The target is a NifU family protein from Eubacteriales.

Target sequence: MTDKVSAVIERIRPLLQKEGKDLRLVDVNDQGIVLVRLEGDCKKCPVSAATLKLVVENLLTKEIEGINKVIGI

Starting antibody Fv, with heavy chain (HC) and light chain (LC) each numbered sequentially: VH: QVHLVQSGAEVKEPGSSVTVSCKASGGTFGNGFVSWVRQAPGQGLEWMGGIFPLDGFTTSAQRFQGRVTFTADESTTTVYMDLSSLRSDDTAVYYCARAPDDDDDDGSYVYSLYFESWGQGTLVTVSS VL: EIVMTQSPATLSLSSGERATLSCRASRSVSDLLAWYQQKPGQAPRLLIYDASNRATGFSARFAGSGSGTEFTLTISSLQSEDSAIYYCQQYKYFQPLTFGQGTKVEIK

Predicted structure:
């Protein structure tokens, strides 16, 4: 599961890096919760929350069975 | 303001286990990360791990893996730390510490990991 | 693991002096750095978060600064109630979160 999550994360990173942002996988547990770090100019602004929900979580849950939620730190 | 109240001091034999509780009062339980941090007599602070209480996501520092378990009971607004196979160098004050809940009003998605609230501490003494 | 190194180990100053406490990270932690004050027999108390934001209940005499690997806590006019051990903590790297070993501030 972690390998599949890492692969999807790596596909997202170039798009974020073009905007001065980045994404790092921190952990994945057996309950399908993915822990990530969003990095860049606006670490705790509403754009960061929207990125986690609308981009990262949607893509992970769509492509990987058993992934249920993404948490940013 | 959330207030964290811990269970009382314990005296334990080597090889036994201890459970320390940490109850949130004066506020909602929330999903702010709850850490456990210990401090041996005259020593600094050592992070042990913790739990996102509503999600149930747990993690522990490598040196405690296999010996420590974190759980949460939403109905009583309490988190628990269970430490097994106690030895004399586990003698310490054990603190629970709570990070802020997310500050985004549209969901609990982005969390900080500094500790805005601390329990009063629980002394666990492991006899030698 | 990210090692947080504090200096000096002990800082002995007179009332009214400026105290400067240093915290160095073994790797960049960006601005994800907190400071805590711990008085004898008490739990730690959050003082600074995100390197420079002062927690509720602390005087403007306390100021945090720095980013990356170098951080400073300054107490601009030291008072007797500021006698405590001060810890820095990084939260960029979660496994594990790490604290510095502490700087004890005492009044001569």
């Amino acid at each position: 599961m972690t390998d599949k999550v890492s692969a999807v994360i790596e596909r997202i990173r170039p798009l974020l890096q073009k905007e001065g942002k980045d994404l790092r996988l921190v952990d994945v547990n057996d309950q399908g919760i993915v822990l990530v770090r969003l990095e860049g100019d606006c670490k705790k602004c509403p754009v960061s929350a929207a990125t986690l929900k609308l981009v990262v979580e949607n893509l992970l849950t769509k492509e990987i069975e058993g992934i249920n939620k993404v948490i940013g730190i | 303001q959330v207030h964290l109240v811990q269970s009382g001091a314990e005296v334990k034999e080597p090889g036994s286990s201890v459970t320390v509780s940490c109850k949130a009062s004066g506020g909602t339980f929330g999903n702010g990360f709850v850490s456990w941090v210990r401090q041996a007599p005259g020593q600094g602070l050592e992070w042990m791990g913790g739990i996102f209480p509503l999600d149930g996501f747990t993690t522990s520092a490598q040196r405690f893996q296999g010996r420590v378990t974190f759980t949460a009971d939403e109905s009583t607004t309490t988190v628990y730390m269970d430490l097994s196979s106690l030895r004399s160098d586990d003698t310490a004050v054990y603190y629970c510490a709570r990070a802020p809940d997310d500050d985004d009003d549209d969901g609990s998605y982005v969390y900080s990991l500094y500790f805005e609230s601390w329990g009063q501490g629980t002394l666990v003494t492991v006899s030698s | 693991e990210i090692v947080m190194t504090q200096s000096p180990a002990t800082l002995s100053l007179s009332s009214g002096e400026r105290a400067t406490l240093s915290c160095r990270a073994s790797r960049s932690v960006s601005d994800l750095l907190a400071w805590y004050q711990q008085k004898p027999g008490q739990a730690p108390r959050l003082l600074i978060y995100d390197a420079s934001n002062r927690a509720t209940g602390f005087s403007a005499r306390f100021a945090g600064s720095g980013s990356g690997t170098e951080f400073t806590l300054t107490i601009s006019s030291l008072q007797s109630e500021d006698s405590a051990i001060y810890y820095c903590q990084q939260y960029k790297y979660f496994q594990p979160l790490t604290f510095g070993q502490g700087t004890k501030v005492e009044i001569k």

All structures and effects described here come from computation, and none has been measured by experiment.

## Step 1: HC G107D and LC K92Y

HC G107, in CDR-H3, has no lasting contact with the target, while LC K92, in CDR-L3, hydrogen-bonds through the backbone to target R24 and R37. The double substitution outperforms the starting design in silico and becomes the parent.

HC D107 forms a salt bridge with target K53. LC Y92 keeps the backbone bond to R37, lies against that arginine and hydrogen-bonds to E39. Both changes plausibly suit a basic surface, by adding a negative charge and removing a positive one, but their contributions cannot be separated.

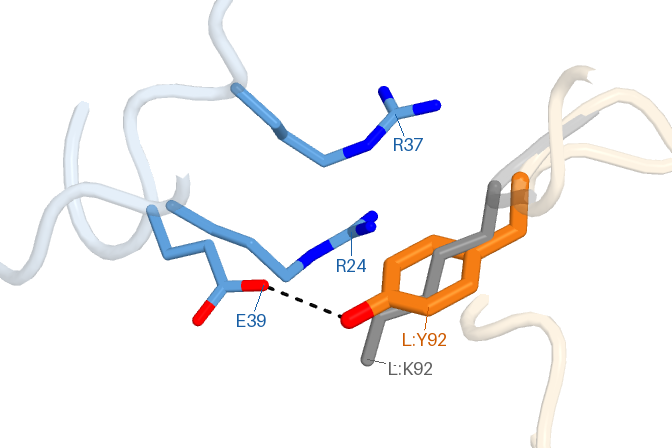
LC K92Y beside target R24, R37 and E39, with the old side chain gray, the new one orange and target residues blue. Each close-up shows one of several predicted models, with close polar atoms joined by dashes; a bond that most other predictions lack is treated as absent in the text.

## Step 2: HC Y109L and LC D50G

HC Y109 rests on target helix residues A49, L52, K53 and E57, hydrogen-bonds to E57, and pairs backbone to backbone with G72. LC D50 forms a salt bridge with target K43. The predicted effect is strongly negative, and the parent stays.

No reliable binding pose emerges. Leucine lacks tyrosine's reach and hydroxyl, and glycine removes a charge, so either loss could matter.

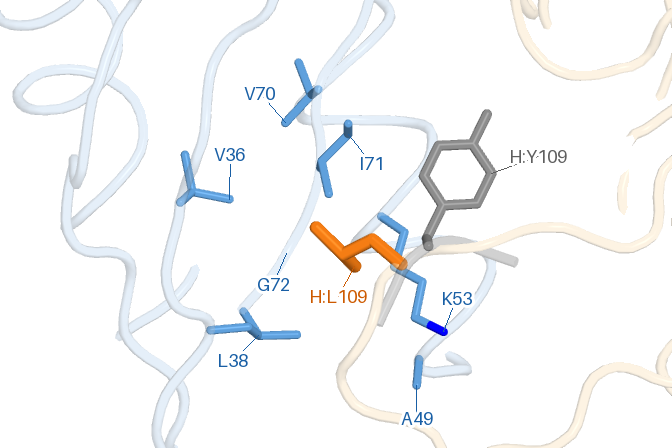
HC Y109L with target V36, L38, A49, K53, V70, I71 and G72.

## Step 3: HC P100M with LC D50W, Y91H and Y92G

HC P100 makes no persistent target contact. LC D50 pairs with target K43, LC Y91 and Y92 make backbone hydrogen bonds to R37, and Y92 also engages the R37 and E39 side chains. This set underperforms in silico and is dropped.

The pose shifts. HC M100 stays off the target, LC W50 leans on K44, and LC H91 and G92 only graze the surface. LC D31 loses its salt bridge to K43, and LC F94 leaves V26 and L35. Removing both tyrosines may unseat CDR-L3, though no substitution is isolated.

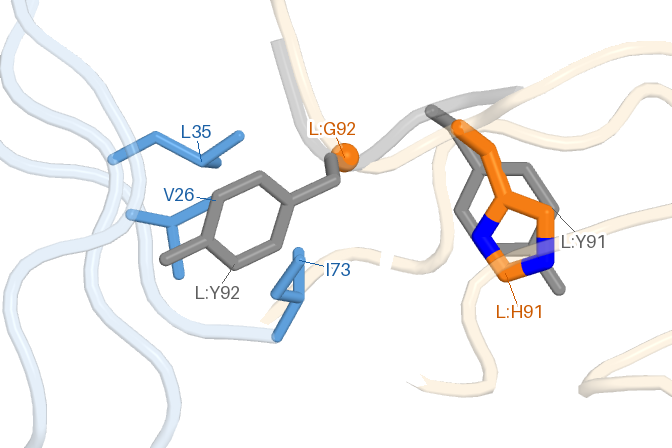
LC Y92G and Y91H near target V26, L35 and I73, with the old binder laid onto the new pose.

## Step 4: HC D55S and F57Y with LC D50F and Y92W

In CDR-H2, HC D55 touches target I71 and forms a salt bridge with K69, while HC F57 covers D27, N29, I33 and L35. LC D50 pairs with K43, and LC Y92 engages R37 and E39. The combination is predicted to be tolerated, without a gain, so the parent is unchanged.

HC Y57 covers the same patch and adds a hydrogen bond to D27, and LC W92 lies over R37 and E39. HC S55 and LC F50 give up their salt bridges and make only glancing contact. The retained rings probably preserve the fit, although gains may be masking losses.

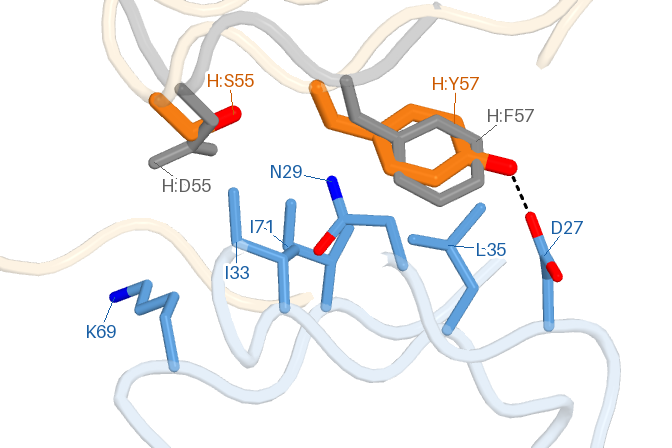
HC F57Y and D55S with target D27, N29, I33, L35, K69 and I71.

## Step 5: HC Y109E

The substitution replaces the tyrosine that lies on the target helix, hydrogen-bonds to E57 and pairs with the G72 backbone. In silico the result is about level with the parent, and it is not kept.

HC E109 retains the G72 bond and forms salt bridges with K53 and K69, but sits near the like-charged E57. The favorable charge pairing seems to be offset by that repulsion and the lost helix packing.

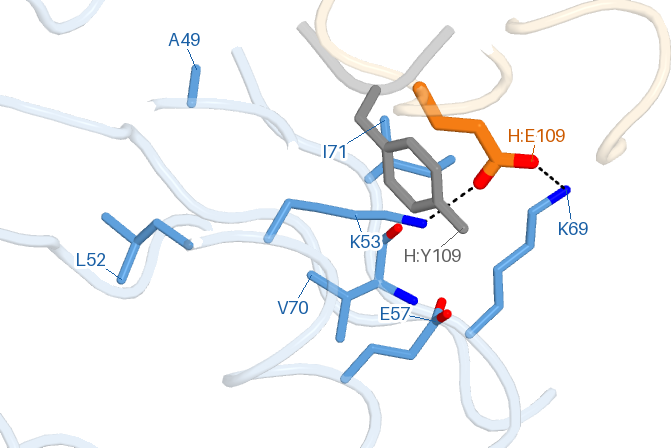
HC Y109E among target A49, L52, K53, E57, K69, V70 and I71.

## Step 6: HC V110I

HC V110 rests against target S48. Lengthening it is predicted to be neutral, and the parent stands.

HC I110 reaches K44 and L52 as well as S48. There is evidently room for the extra methyl group, but the wider contact brings no clear benefit.

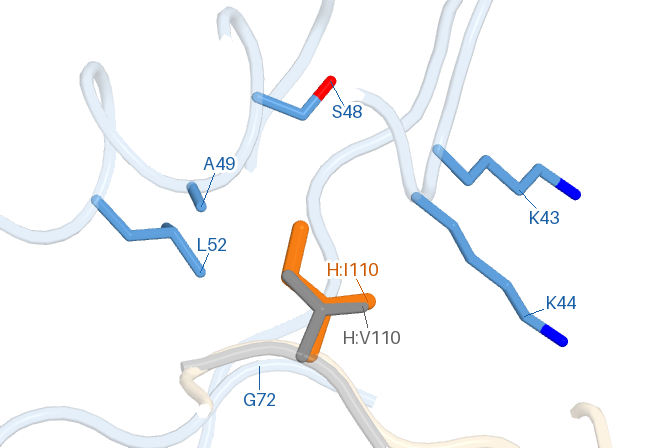
HC V110I with target K43, K44, S48, A49, L52 and G72.

## Step 7: HC Y111S and L113F with LC Y91H and Y92L

HC Y111 lies on target I71 and bonds to the G72 backbone, and HC L113 touches I73. LC Y91 and Y92 hold R37, with Y92 also reaching E39. Together the substitutions are predicted to be severely damaging and are discarded.

The complex cannot be modelled with confidence. Losing tyrosines from both CDR3 loops probably undermines the interface, but the blame cannot be assigned to one position.

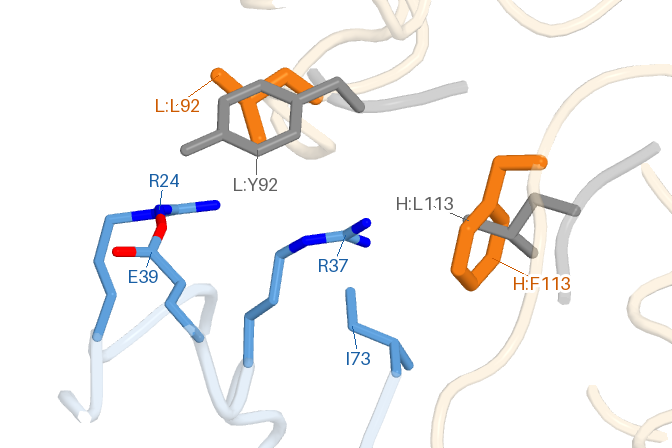
LC Y92L and HC L113F with target R24, R37, E39 and I73.

## Step 8: HC S108I and V110I with LC L32D and Q95W

HC S108 has no stable target contact, and HC V110 touches S48. LC L32 lies against target K43, while LC Q95 only brushes D27. This set is predicted to be advantageous, and all of it passes into the new parent.

HC I108 settles on L52, K53 and E57, while HC Y109 loses its contacts with L52 and E57. HC I110 spreads over K43, S48, A49, L52 and G72. LC D32 forms salt bridges with R37 and K43, and LC W95 hydrogen-bonds to D27 and covers L35 and I73. Added nonpolar packing and charge pairing are both likely contributors, since V110I alone made little difference.

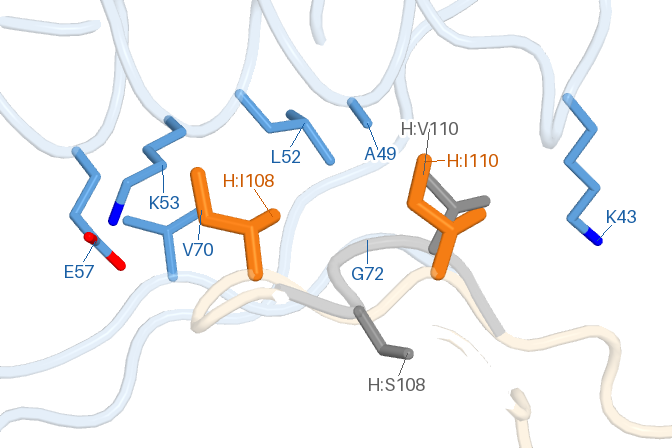
HC V110I and S108I with target K43, A49, L52, K53, E57, V70 and G72.

## Step 9: HC F57S and T59S

HC F57 covers target D27, N29, I33 and L35, whereas HC T59 scarcely reaches D27. The pair underperforms heavily in silico and is set aside.

No dependable pose is found. Loss of the ring is the likelier cause, as tyrosine covered this patch in step 4 and serine is too small to do so. A contribution from T59S cannot be excluded.

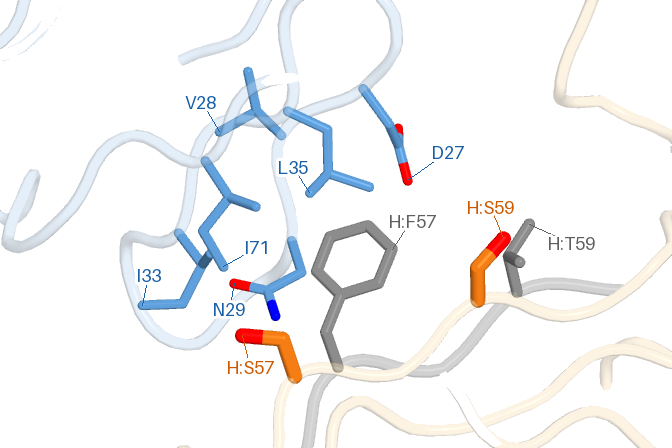
HC F57S and T59S with target D27, V28, N29, I33, L35 and I71.

## Step 10: LC W95H

LC W95 hydrogen-bonds to target D27 and packs against L35 and I73. With histidine in its place, the predicted effect is sharply negative, so tryptophan stays.

LC H95 makes only faint contact with V26 and D27, although LC F94 now touches L35. The smaller ring apparently cannot reproduce the indole's combination of a polar anchor and broad nonpolar coverage.

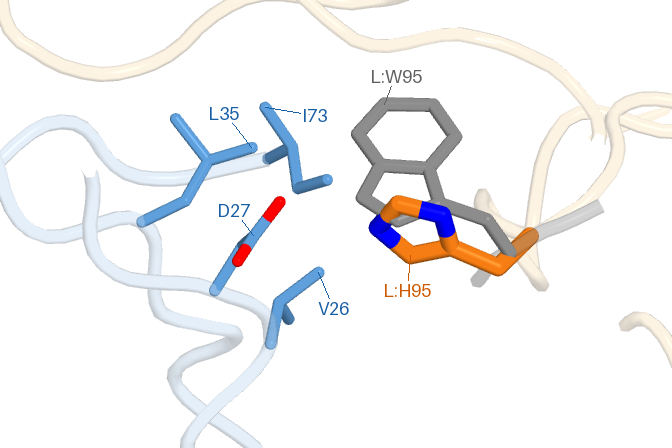
LC W95H with target V26, D27, L35 and I73.

## Step 11: LC D32Y and W95Y

LC D32 forms salt bridges with target R37 and K43, and LC W95 spans D27, L35 and I73. The two tyrosines underperform the parent in silico and are not carried forward.

LC Y32 lies against R37 and K43 without pairing with their charges, though LC D31 picks up a salt bridge to K43. LC Y95 keeps a hydrogen bond to D27 but leaves L35 and I73. Either the weaker charge match or the lost packing could explain the decline.

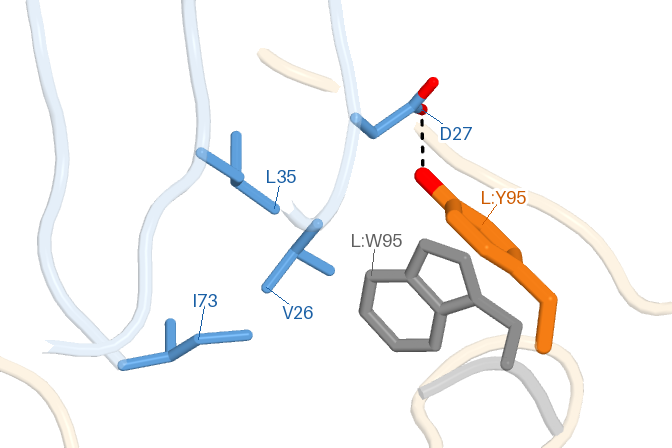
LC W95Y with target V26, D27, L35 and I73.

## Step 12: HC Y109E

The substitution from step 5 returns in a parent where HC Y109 holds the target only through its backbone bond to G72. This time it is predicted to be highly advantageous, and the variant becomes the parent.

HC E109 keeps that bond, lies along K69 and forms a salt bridge with it. HC D107 trades its salt bridge to K53 for packing. With HC I108 now covering the helix, the tyrosine probably has little left to contribute, so the new charge pair comes at little cost. The value of a substitution can depend on its neighbors.

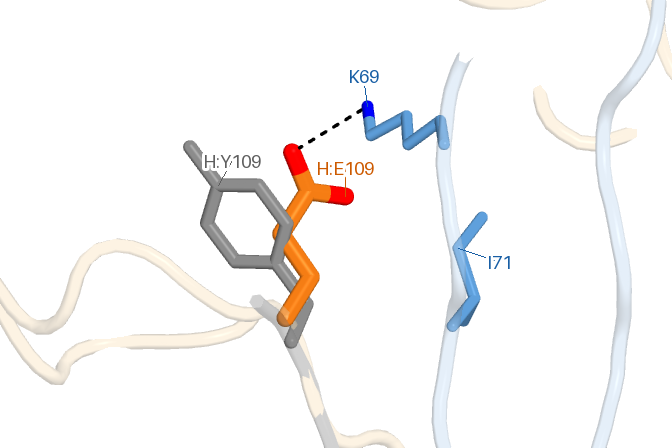
HC Y109E with target K69 and I71.

## Step 13: HC Y111S

HC Y111 packs against target I71 and makes backbone hydrogen bonds to K43 and G72. Serine here is predicted to be very damaging, and the parent is retained.

HC S111 keeps only the G72 bond, and neighboring HC I110 and S112 lose contact with G72 and K43, respectively. The ring appears both to cover I71 and to position the loop. Its loss may also account for part of the outcome in step 7.

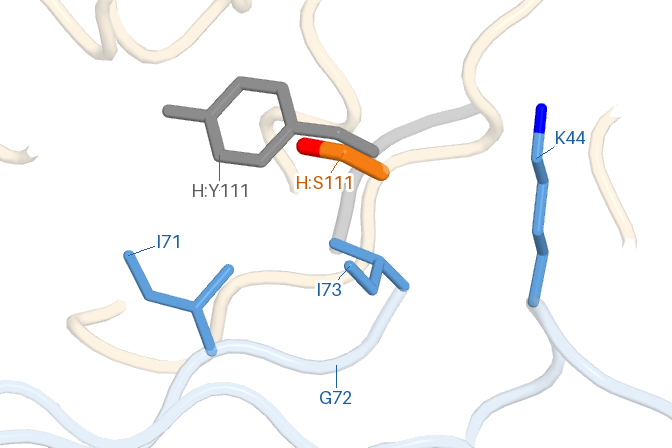
HC Y111S with target K44, I71, G72 and I73.

## Step 14: LC Y91V

LC Y91 makes only slight contact with target R37 and K43. The valine variant underperforms by a wide margin in silico and is rejected.

LC V91 gains a backbone hydrogen bond to R37, so its own contacts do not explain the result. HC contacts rearrange, with E109 losing its packing on K69 and I110 leaving K43, which suggests that the tyrosine helps support CDR-H3.

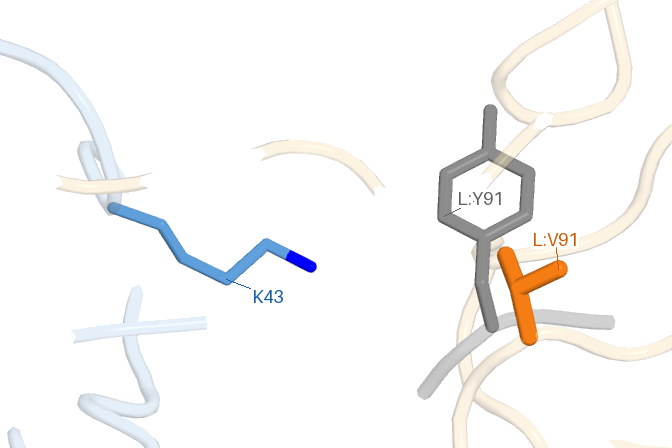
LC Y91V near target K43.

## Step 15: HC F52M

HC F52, in CDR-H2, sits against target L35. The predicted effect of methionine is strongly negative, and phenylalanine remains.

HC M52 only skims L35 and I71, and HC Y111 and S112 lose their hydrogen bonds to K43. A flexible chain seems a poor replacement for a rigid ring that may also brace the adjacent loop.

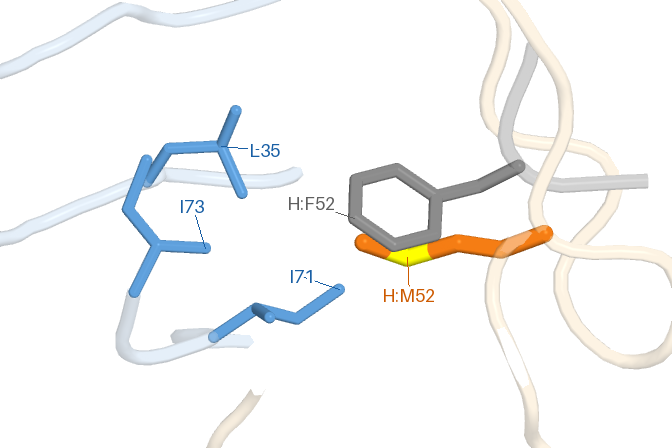
HC F52M with target L35, I71 and I73.

## The resulting design

The best design is the parent from step 12, which far outperforms the starting Fv in silico and has a confidently modelled interface. It carries HC G107D, S108I, Y109E and V110I, and LC L32D, K92Y and Q95W.

Final sequence: VH: QVHLVQSGAEVKEPGSSVTVSCKASGGTFGNGFVSWVRQAPGQGLEWMGGIFPLDGFTTSAQRFQGRVTFTADESTTTVYMDLSSLRSDDTAVYYCARAPDDDDDDDIEIYSLYFESWGQGTLVTVSS VL: EIVMTQSPATLSLSSGERATLSCRASRSVSDDLAWYQQKPGQAPRLLIYDASNRATGFSARFAGSGSGTEFTLTISSLQSEDSAIYYCQQYYYFWPLTFGQGTKVEIK

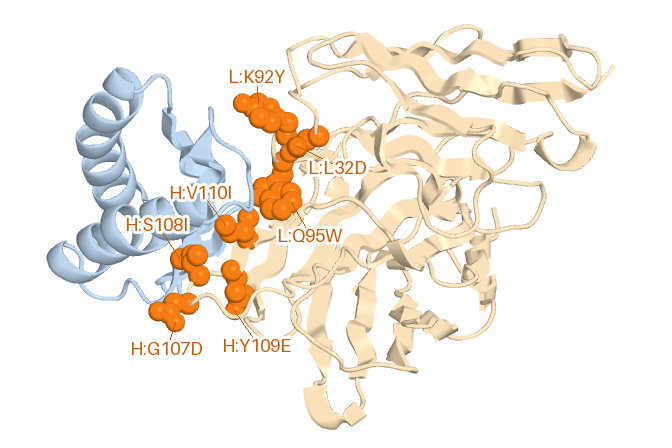
The final complex, with the target pale blue, the binder pale orange and side chains that differ from the start shown as orange spheres.

The predictions favor aromatic coverage of the target's strand residues and neighboring I73: HC F52 on L35, F or Y at HC 57 over I33 and L35, HC Y111 on I71, and LC W95 between D27 and I73. LC 92 suits a large ring against R37 and E39. On the helix around A49 and L52, the favored design places isoleucines at HC 108 and 110, while HC 109 and 111 pair with the G72 backbone.

Acidic side chains are favored opposite the target's basic residues, with LC D32 facing R37 and K43, and HC E109 facing K69 once the helix is otherwise covered. The predictions argue against bringing an acid close to target E57, shrinking the interface aromatics, or treating LC Y91 as dispensable because it makes so little direct contact.